# Minibinder design review: V-type ATP synthase subunit F

The target is V-type ATP synthase subunit F from unclassified Bacillota.

Target sequence: MHKIAVIGDEDSILGFRALGVSVFPVRSGKEAETALRSAARQGYAVIYITEGYAGEIIDAITEYGRKPLPVVLTIPDFRGNRGAAMEKIRRTVEKALGADILFGKEGNA

Starting binder: SIEKLQLIFAVMQQIQYEKGGSVSPLRKLLRVIEDSGAFSRDEIRRVKLAIRYFASGKKDEALRIVEELLEEAARAQ

All structures here are computed, so every effect on binding is a prediction and not a measurement.

## Q13->F and Y17->F

For the variant with Q13->F and Y17->F, both in helix 1, the predicted result is a gain in binding over the starting design. Binder Q13 only grazes the target, whereas F13 lies against target Y48, I89 and F103. Binder F17 gives up the tyrosine's hydrogen bond to the target G80 backbone, keeps target P76 and adds target M86 and I89. This largely nonpolar patch probably suits plain aromatic rings, though neither mutation is tested alone. The variant becomes the current lead.

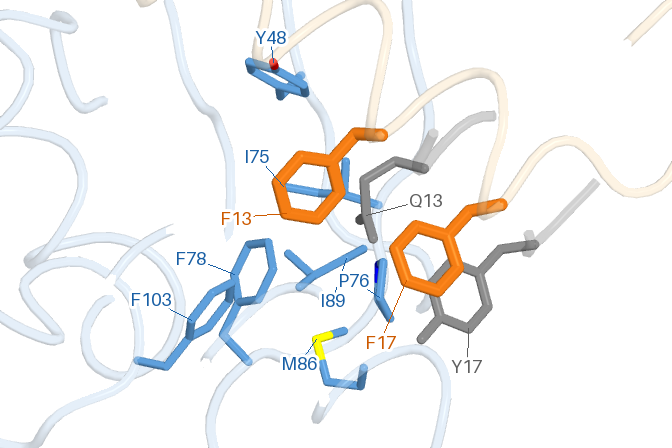
Q13->F and Y17->F, with old side chains in gray, new ones in orange, and target residues including Y48, P76, M86 and I89 in blue. These views use one predicted model apiece and draw its polar contacts as dashes; the description keeps to bonds found in a majority of the models.

## E67->L, L70->M and E71->R

Together, E67->L, L70->M and E71->R in helix 4 probably impair binding severely. In the current lead, binder E67 and E71 form salt bridges with target K88 and K95, and binder L70 touches target A96. The variant cannot be placed reliably on the target. Removing both acids and putting an arginine near the target's lysines is a plausible cause, although the methionine may contribute. The mutations are dropped.

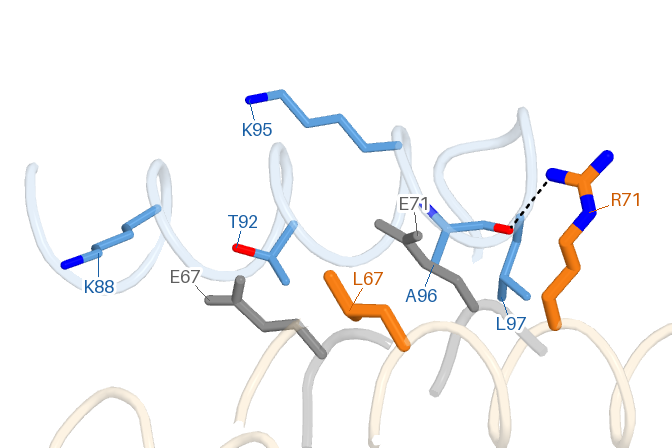
E67->L and E71->R beside target K88, T92, K95 and A96.

## K28->Q and D35->H

K28->Q with D35->H, in helix 2, has essentially no effect on predicted binding. Binder K28 hydrogen-bonds to the backbone of target Y64, K67 and P70, while Q28 keeps only the packing against target V71. Binder H35 finds no lasting partner. New contacts from binder A10 to target Y48 and binder V32 to target V46 may offset the losses, so the lysine's bonds appear dispensable in this setting. The current lead stays.

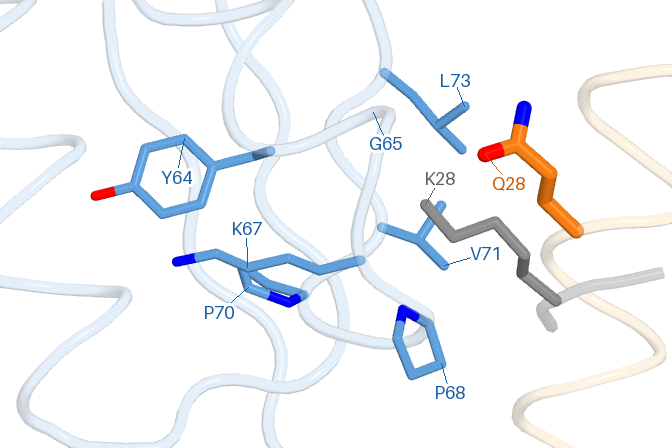
K28->Q beside target Y64, K67, P68, P70 and V71.

## I2->M

Under I2->M, the interface is expected to become stronger. This residue, at the start of helix 1, rests against target L19 both before and after, so the contacts do not explain the gain. Unbranched, flexible methionine may simply fit the surface more easily. The mutation is carried forward.

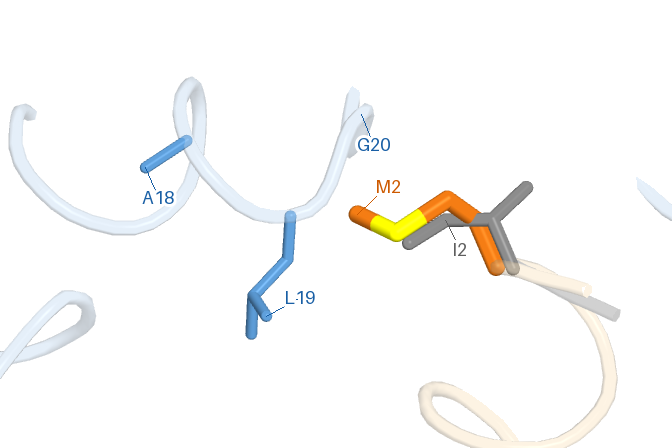
I2->M beside target A18, L19 and G20.

## L29->I and S36->N

The modeled interaction between the target and the variant with L29->I and S36->N suffers. In helix 2, binder L29 spans target V46, V71 and L73, but I29 reaches only target L73. Neighboring binder K28 also loses its bonds to the backbone of target Y64 and K67. Branching closer to the helix backbone may disturb this packing, and a new contact from binder N36 to target H2 apparently does not compensate. Neither mutation is kept.

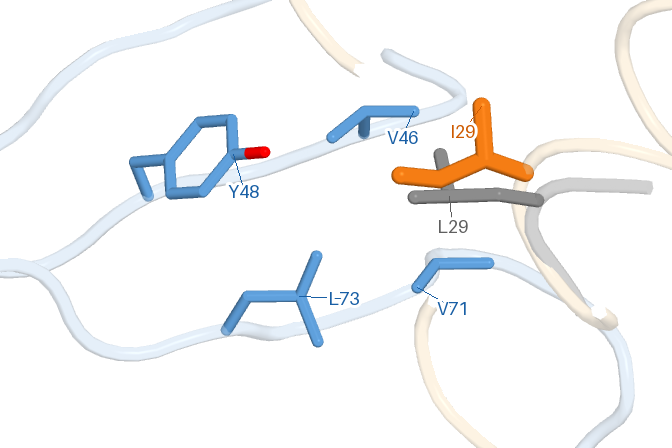
L29->I beside target V46, Y48, V71 and L73.

## F9->V, Q16->R and V32->L

When F9->V, Q16->R and V32->L are introduced into the current lead, predicted binding improves greatly. In helix 2, binder V32 meets only target H2, while the longer L32 also reaches target A45 and L69. The helix 1 mutations shed contacts: binder V9 keeps target L19 but loses V93 and L97, and binder R16 keeps target A85 but loses I89. The leucine's reach is an attractive explanation, but this variant cannot apportion the credit. All three mutations enter the current lead.

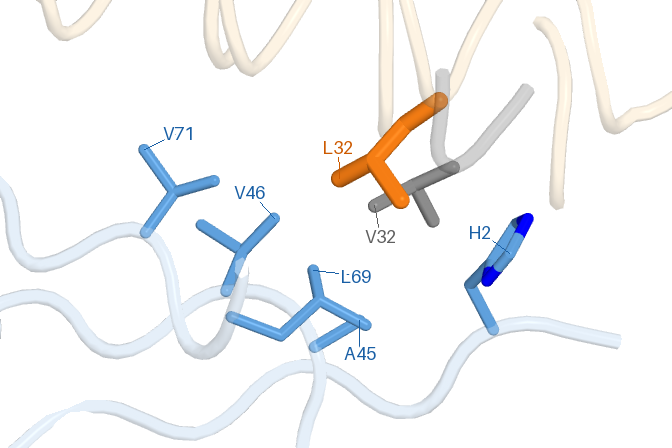
V32->L beside target H2, A45, V46, L69 and V71.

## F13->W

For the F13->W variant, the computed result is a large loss of binding relative to the current lead. Binder F13 now sits among target F16, Y48, I75, M86 and I89, and tryptophan keeps all of these except M86. That small change hardly accounts for the size of the loss, though the larger ring may fit poorly in a pocket that phenylalanine already fills. Binder F13 stays.

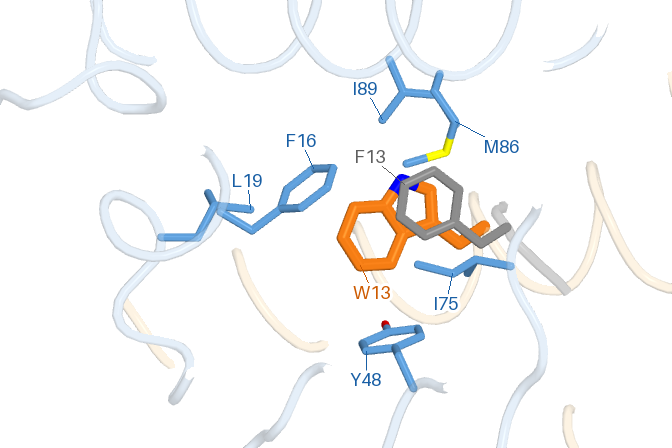
F13->W among target F16, Y48, I75, M86 and I89.

## Q14->F and L29->Y

Q14->F with L29->Y probably impairs binding severely. In the current lead, binder Q14 in helix 1 lies against target L73, and binder L29 in helix 2 against target V71 on the same strand. The variant has no trustworthy bound arrangement from which to read contacts. Two aromatic rings may be too bulky where these helices meet the strand, but either mutation could be responsible. Both are discarded.

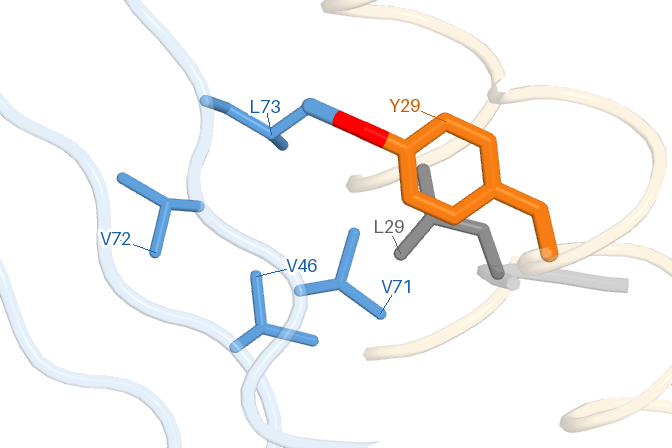
L29->Y beside target V46, V71, V72 and L73.

## L32->D and L70->F

L32->D with L70->F sharply weakens predicted binding. The mutations replace binder L32, which contacts target H2, A45 and L69, and binder L70, which contacts target T92. No dependable model of the complex emerges. Burying a short, charged aspartate against nonpolar side chains is likely to be costly, although the bulkier residue in helix 4 cannot be cleared of blame. Both leucines remain.

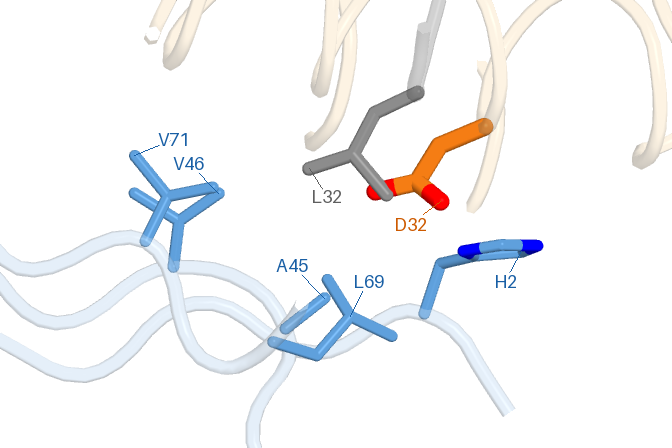
L32->D beside target H2, A45, V46 and L69.

## A74->L

Under A74->L, the interface is predicted to become much weaker. Binder A74, near the end of helix 4, touches target A96, and leucine does the same without gaining a partner. The contacts offer no clear reason for so large a loss. The current lead keeps its alanine.

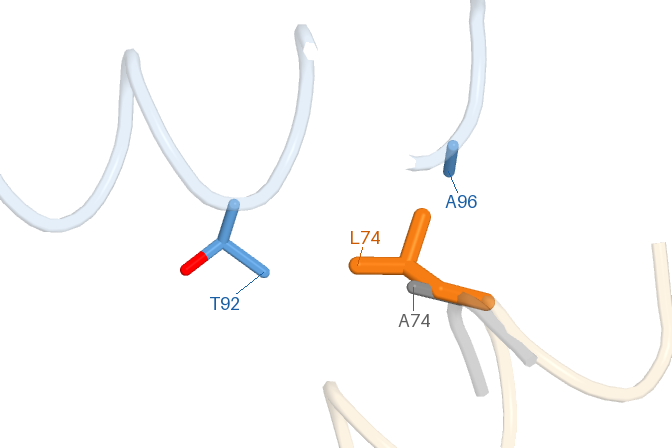
A74->L beside target T92 and A96.

## L32->A

The computed interaction between the target and the L32->A variant suffers badly, and the binder no longer settles into a credible position. Alanine is presumably too short to cover target H2, A45 and L69 as leucine does. Because this mutation stands alone, it shows that the current lead depends on the binder L32 side chain, and that trimming it is harmful even without adding a charge. The mutation is rejected.

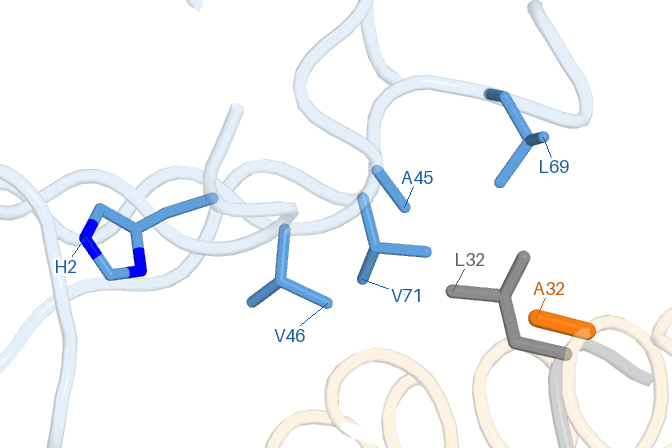
L32->A beside target H2, A45, L69 and V71.

## F13->Q and A74->K

When F13->Q and A74->K are introduced, predicted binding declines steeply. Returning binder position 13 to glutamine abandons target F16, Y48, I75 and M86, leaving only I89. New hydrogen bonds form from binder K74 to the target K95 backbone and from binder R16 to target T92. The emptied hydrophobic pocket is the likelier cause, and these polar additions do not seem to make up for it. The current lead is unchanged.

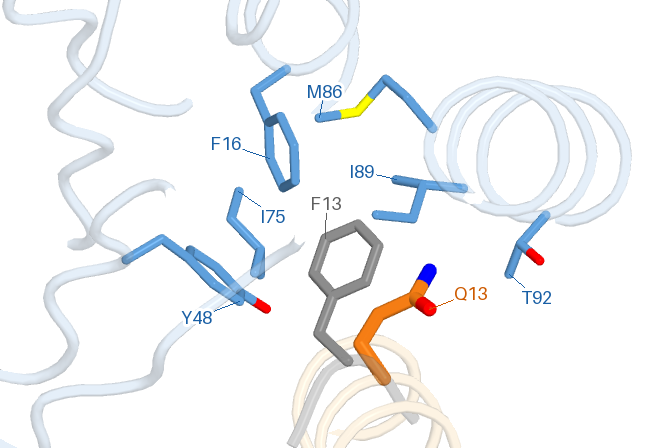
F13->Q among target F16, Y48, I75, M86 and I89.

## E3->M and L29->T

For the variant with E3->M and L29->T, the prediction is a large loss of binding. Binder E3 in helix 1 lies along target M1 and H2 and hydrogen-bonds to the H2 backbone, while binder L29 covers target V71. The variant's placement is too uncertain to give new contacts. Methionine cannot reproduce the carboxylate's hydrogen bonding, and threonine is shorter and more polar than leucine, so either could contribute. Neither is kept.

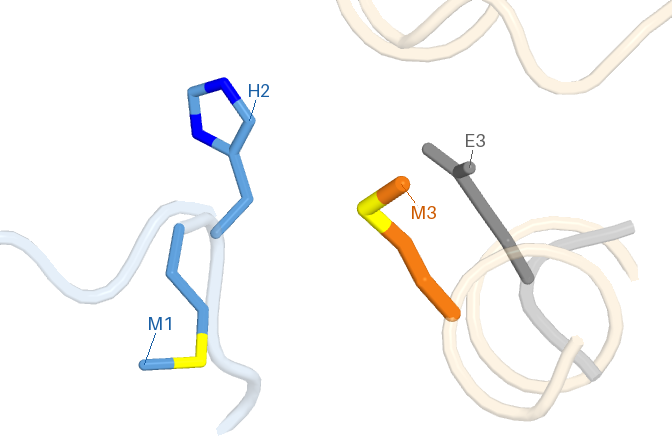
E3->M beside target M1 and H2.

## K28->R and D35->S

K28->R with D35->S probably does serious harm to binding. Binder K28 bonds to the backbone of target G65 and K67, whereas R28 bonds to that of target Y64, K67, P68 and P70. Binder S35 adds a hydrogen bond to target H2, which the aspartate only skims. These contacts do not explain the loss, and they caution against judging a variant by its hydrogen bonds alone. The pair is dropped.

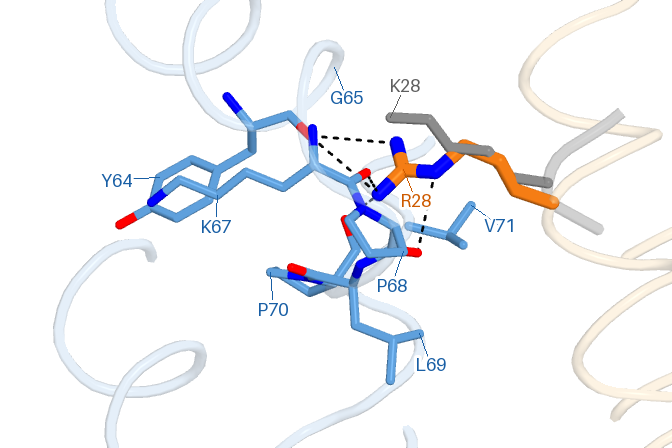
K28->R beside target Y64, G65, K67, P68 and P70.

## A10->V and K28->L

A10->V with K28->L greatly weakens modeled binding. In helix 1, binder A10 makes a backbone hydrogen bond to target Y48. Valine instead presses against target I4 and Y48, and binder F13 loses its contact with that tyrosine. Binder L28 keeps target V71 but cannot hydrogen-bond to the nearby backbone. Since the earlier glutamine variant tolerates losing such bonds, crowding at binder position 10 is a reasonable, unproven suspect. Neither mutation is carried forward.

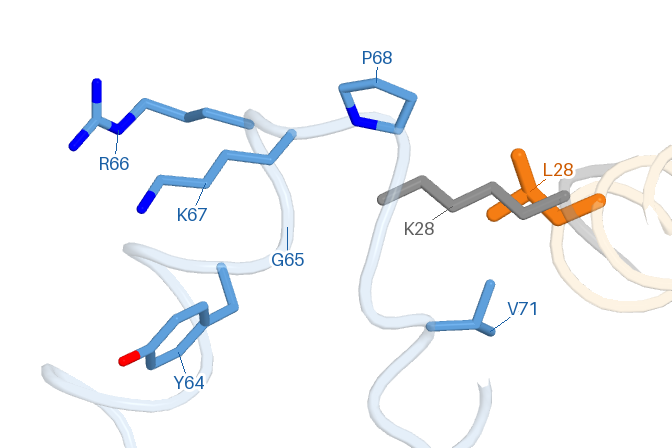
K28->L beside target G65, K67, P68 and V71.

## L5->I and P25->K

Under L5->I and P25->K, the interface is expected to become stronger. Binder position 5, in helix 1, makes no consistent target contact with either side chain. In helix 2, binder P25 only brushes the target, while K25 lies along target V71, V72 and L73 and hydrogen-bonds to the V72 backbone. Binder L70 also gains target V93. Lysine's long aliphatic stem and terminal amine seem well suited to this strand, although a contribution from binder I5 is not excluded. Both mutations join the current lead.

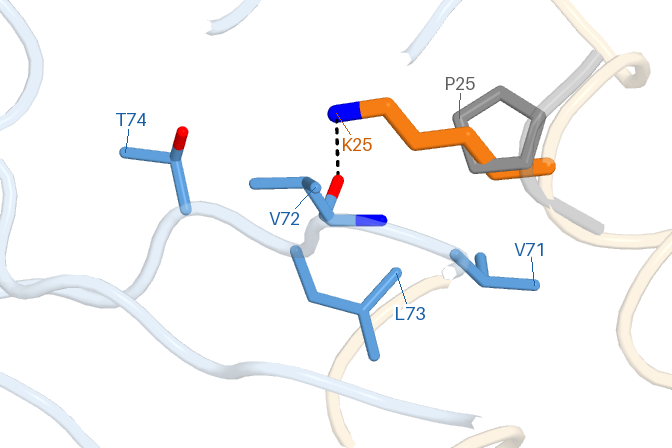
P25->K beside target V71, V72, L73 and T74.

## E3->S and L32->V

The predicted interaction between the target and the variant with E3->S and L32->V suffers heavily. Binder S3 scarcely reaches target H2, losing the glutamate's backbone hydrogen bond and its contact with target M1. Binder V32 keeps target H2 but lets go of target A45 and L69. Both side chains appear too short for this region, in line with the L32->A result, though their effects are not separated. The current lead stays.

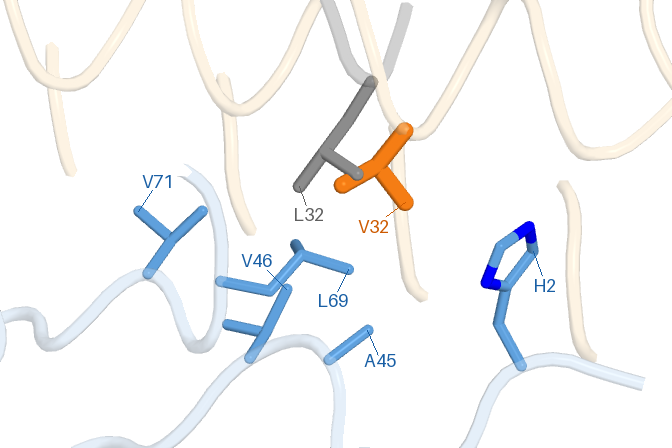
L32->V beside target H2, A45, V46 and L69.

## R16->Y, K28->I and L29->W

When R16->Y, K28->I and L29->W are introduced, computed binding declines sharply. In the current lead, binder R16 touches target A85, binder K28 bonds to the backbone of target G65 and K67, and binder L29 meets target V71. The variant yields no convincing complex. Tryptophan may overfill the space beside the target strand, as tyrosine may have done, but the other mutations could matter as much. All are discarded.

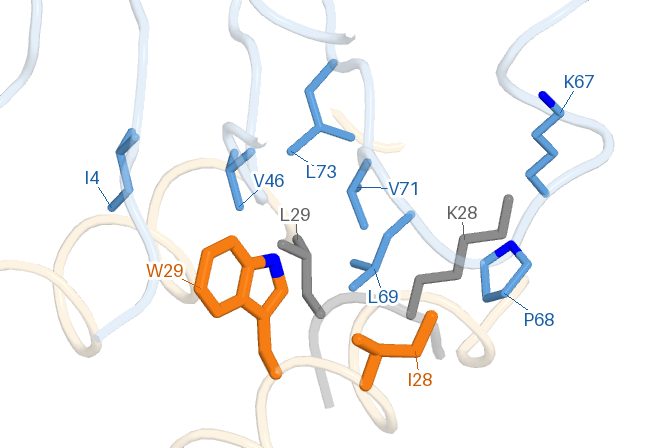
K28->I and L29->W beside target V46, K67, P68, V71 and L73.

## A74->K

For the A74->K variant, predicted binding is about level with the current lead. Binder K74 keeps the alanine's contact with target A96, adds target L97 and bonds to the backbone of target K95 and A96. Meanwhile, binder L70 loses target T92, and binder K19 approaches the like-charged target R82, so gains and losses may cancel. This result points to F13->Q as the damaging half of the earlier pair, and shows that size alone cannot explain A74->L. The mutation is not adopted.

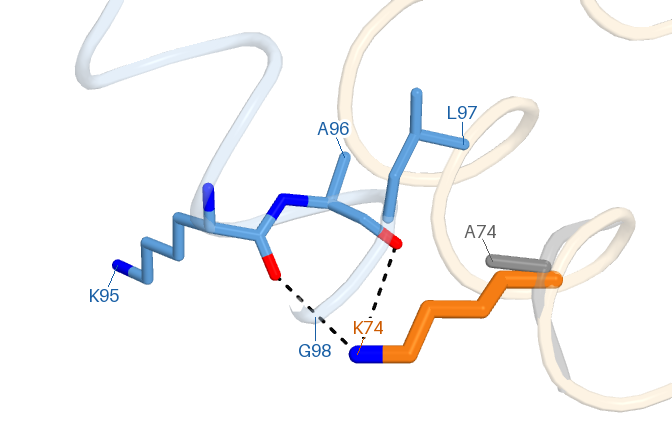
A74->K beside target K95, A96, L97 and G98, with the old binder overlaid on the new pose.

## The final design

The best design overall carries I2->M, L5->I, F9->V, Q13->F, Q16->R, Y17->F, P25->K and V32->L. It is predicted to bind far better than the starting binder, and its interface is modeled with confidence.

Final binder: SMEKIQLIVAVMFQIRFEKGGSVSKLRKLLRLIEDSGAFSRDEIRRVKLAIRYFASGKKDEALRIVEELLEEAARAQ

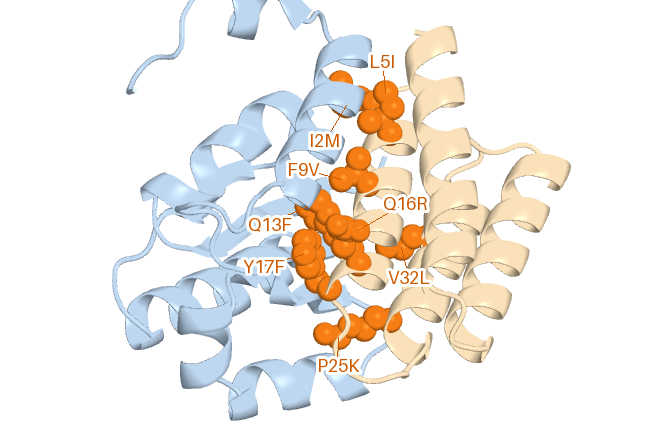
The final complex, with the target in pale blue, the binder in pale orange and side chains that differ from the start as orange spheres.

## What this target wants from a binder

The predictions favor nonpolar side chains of closely matched size. Binder position 13 wants phenylalanine against target F16, Y48, M86 and I89, with both tryptophan and glutamine faring much worse. Binder F17 extends that patch to target P76. Binder position 32 wants leucine, long enough to reach target H2, A45 and L69, and methionine is preferred to isoleucine at binder position 2.

Around these residues, the favored design uses long polar side chains that both pack and bond to the target backbone: binder E3 at target H2, binder K25 at target V72, and binder K28 at target G65 and K67. None is tested alone, and one variant tolerates glutamine at position 28.

The predictions argue against shortening or charging binder position 32 and against leucine at position 74. On the less direct evidence of combined mutations, they also favor keeping binder A10 small, retaining the acids at binder positions 67 and 71, and avoiding aromatic residues at binder positions 14 and 29 or beta-branched ones in place of L29.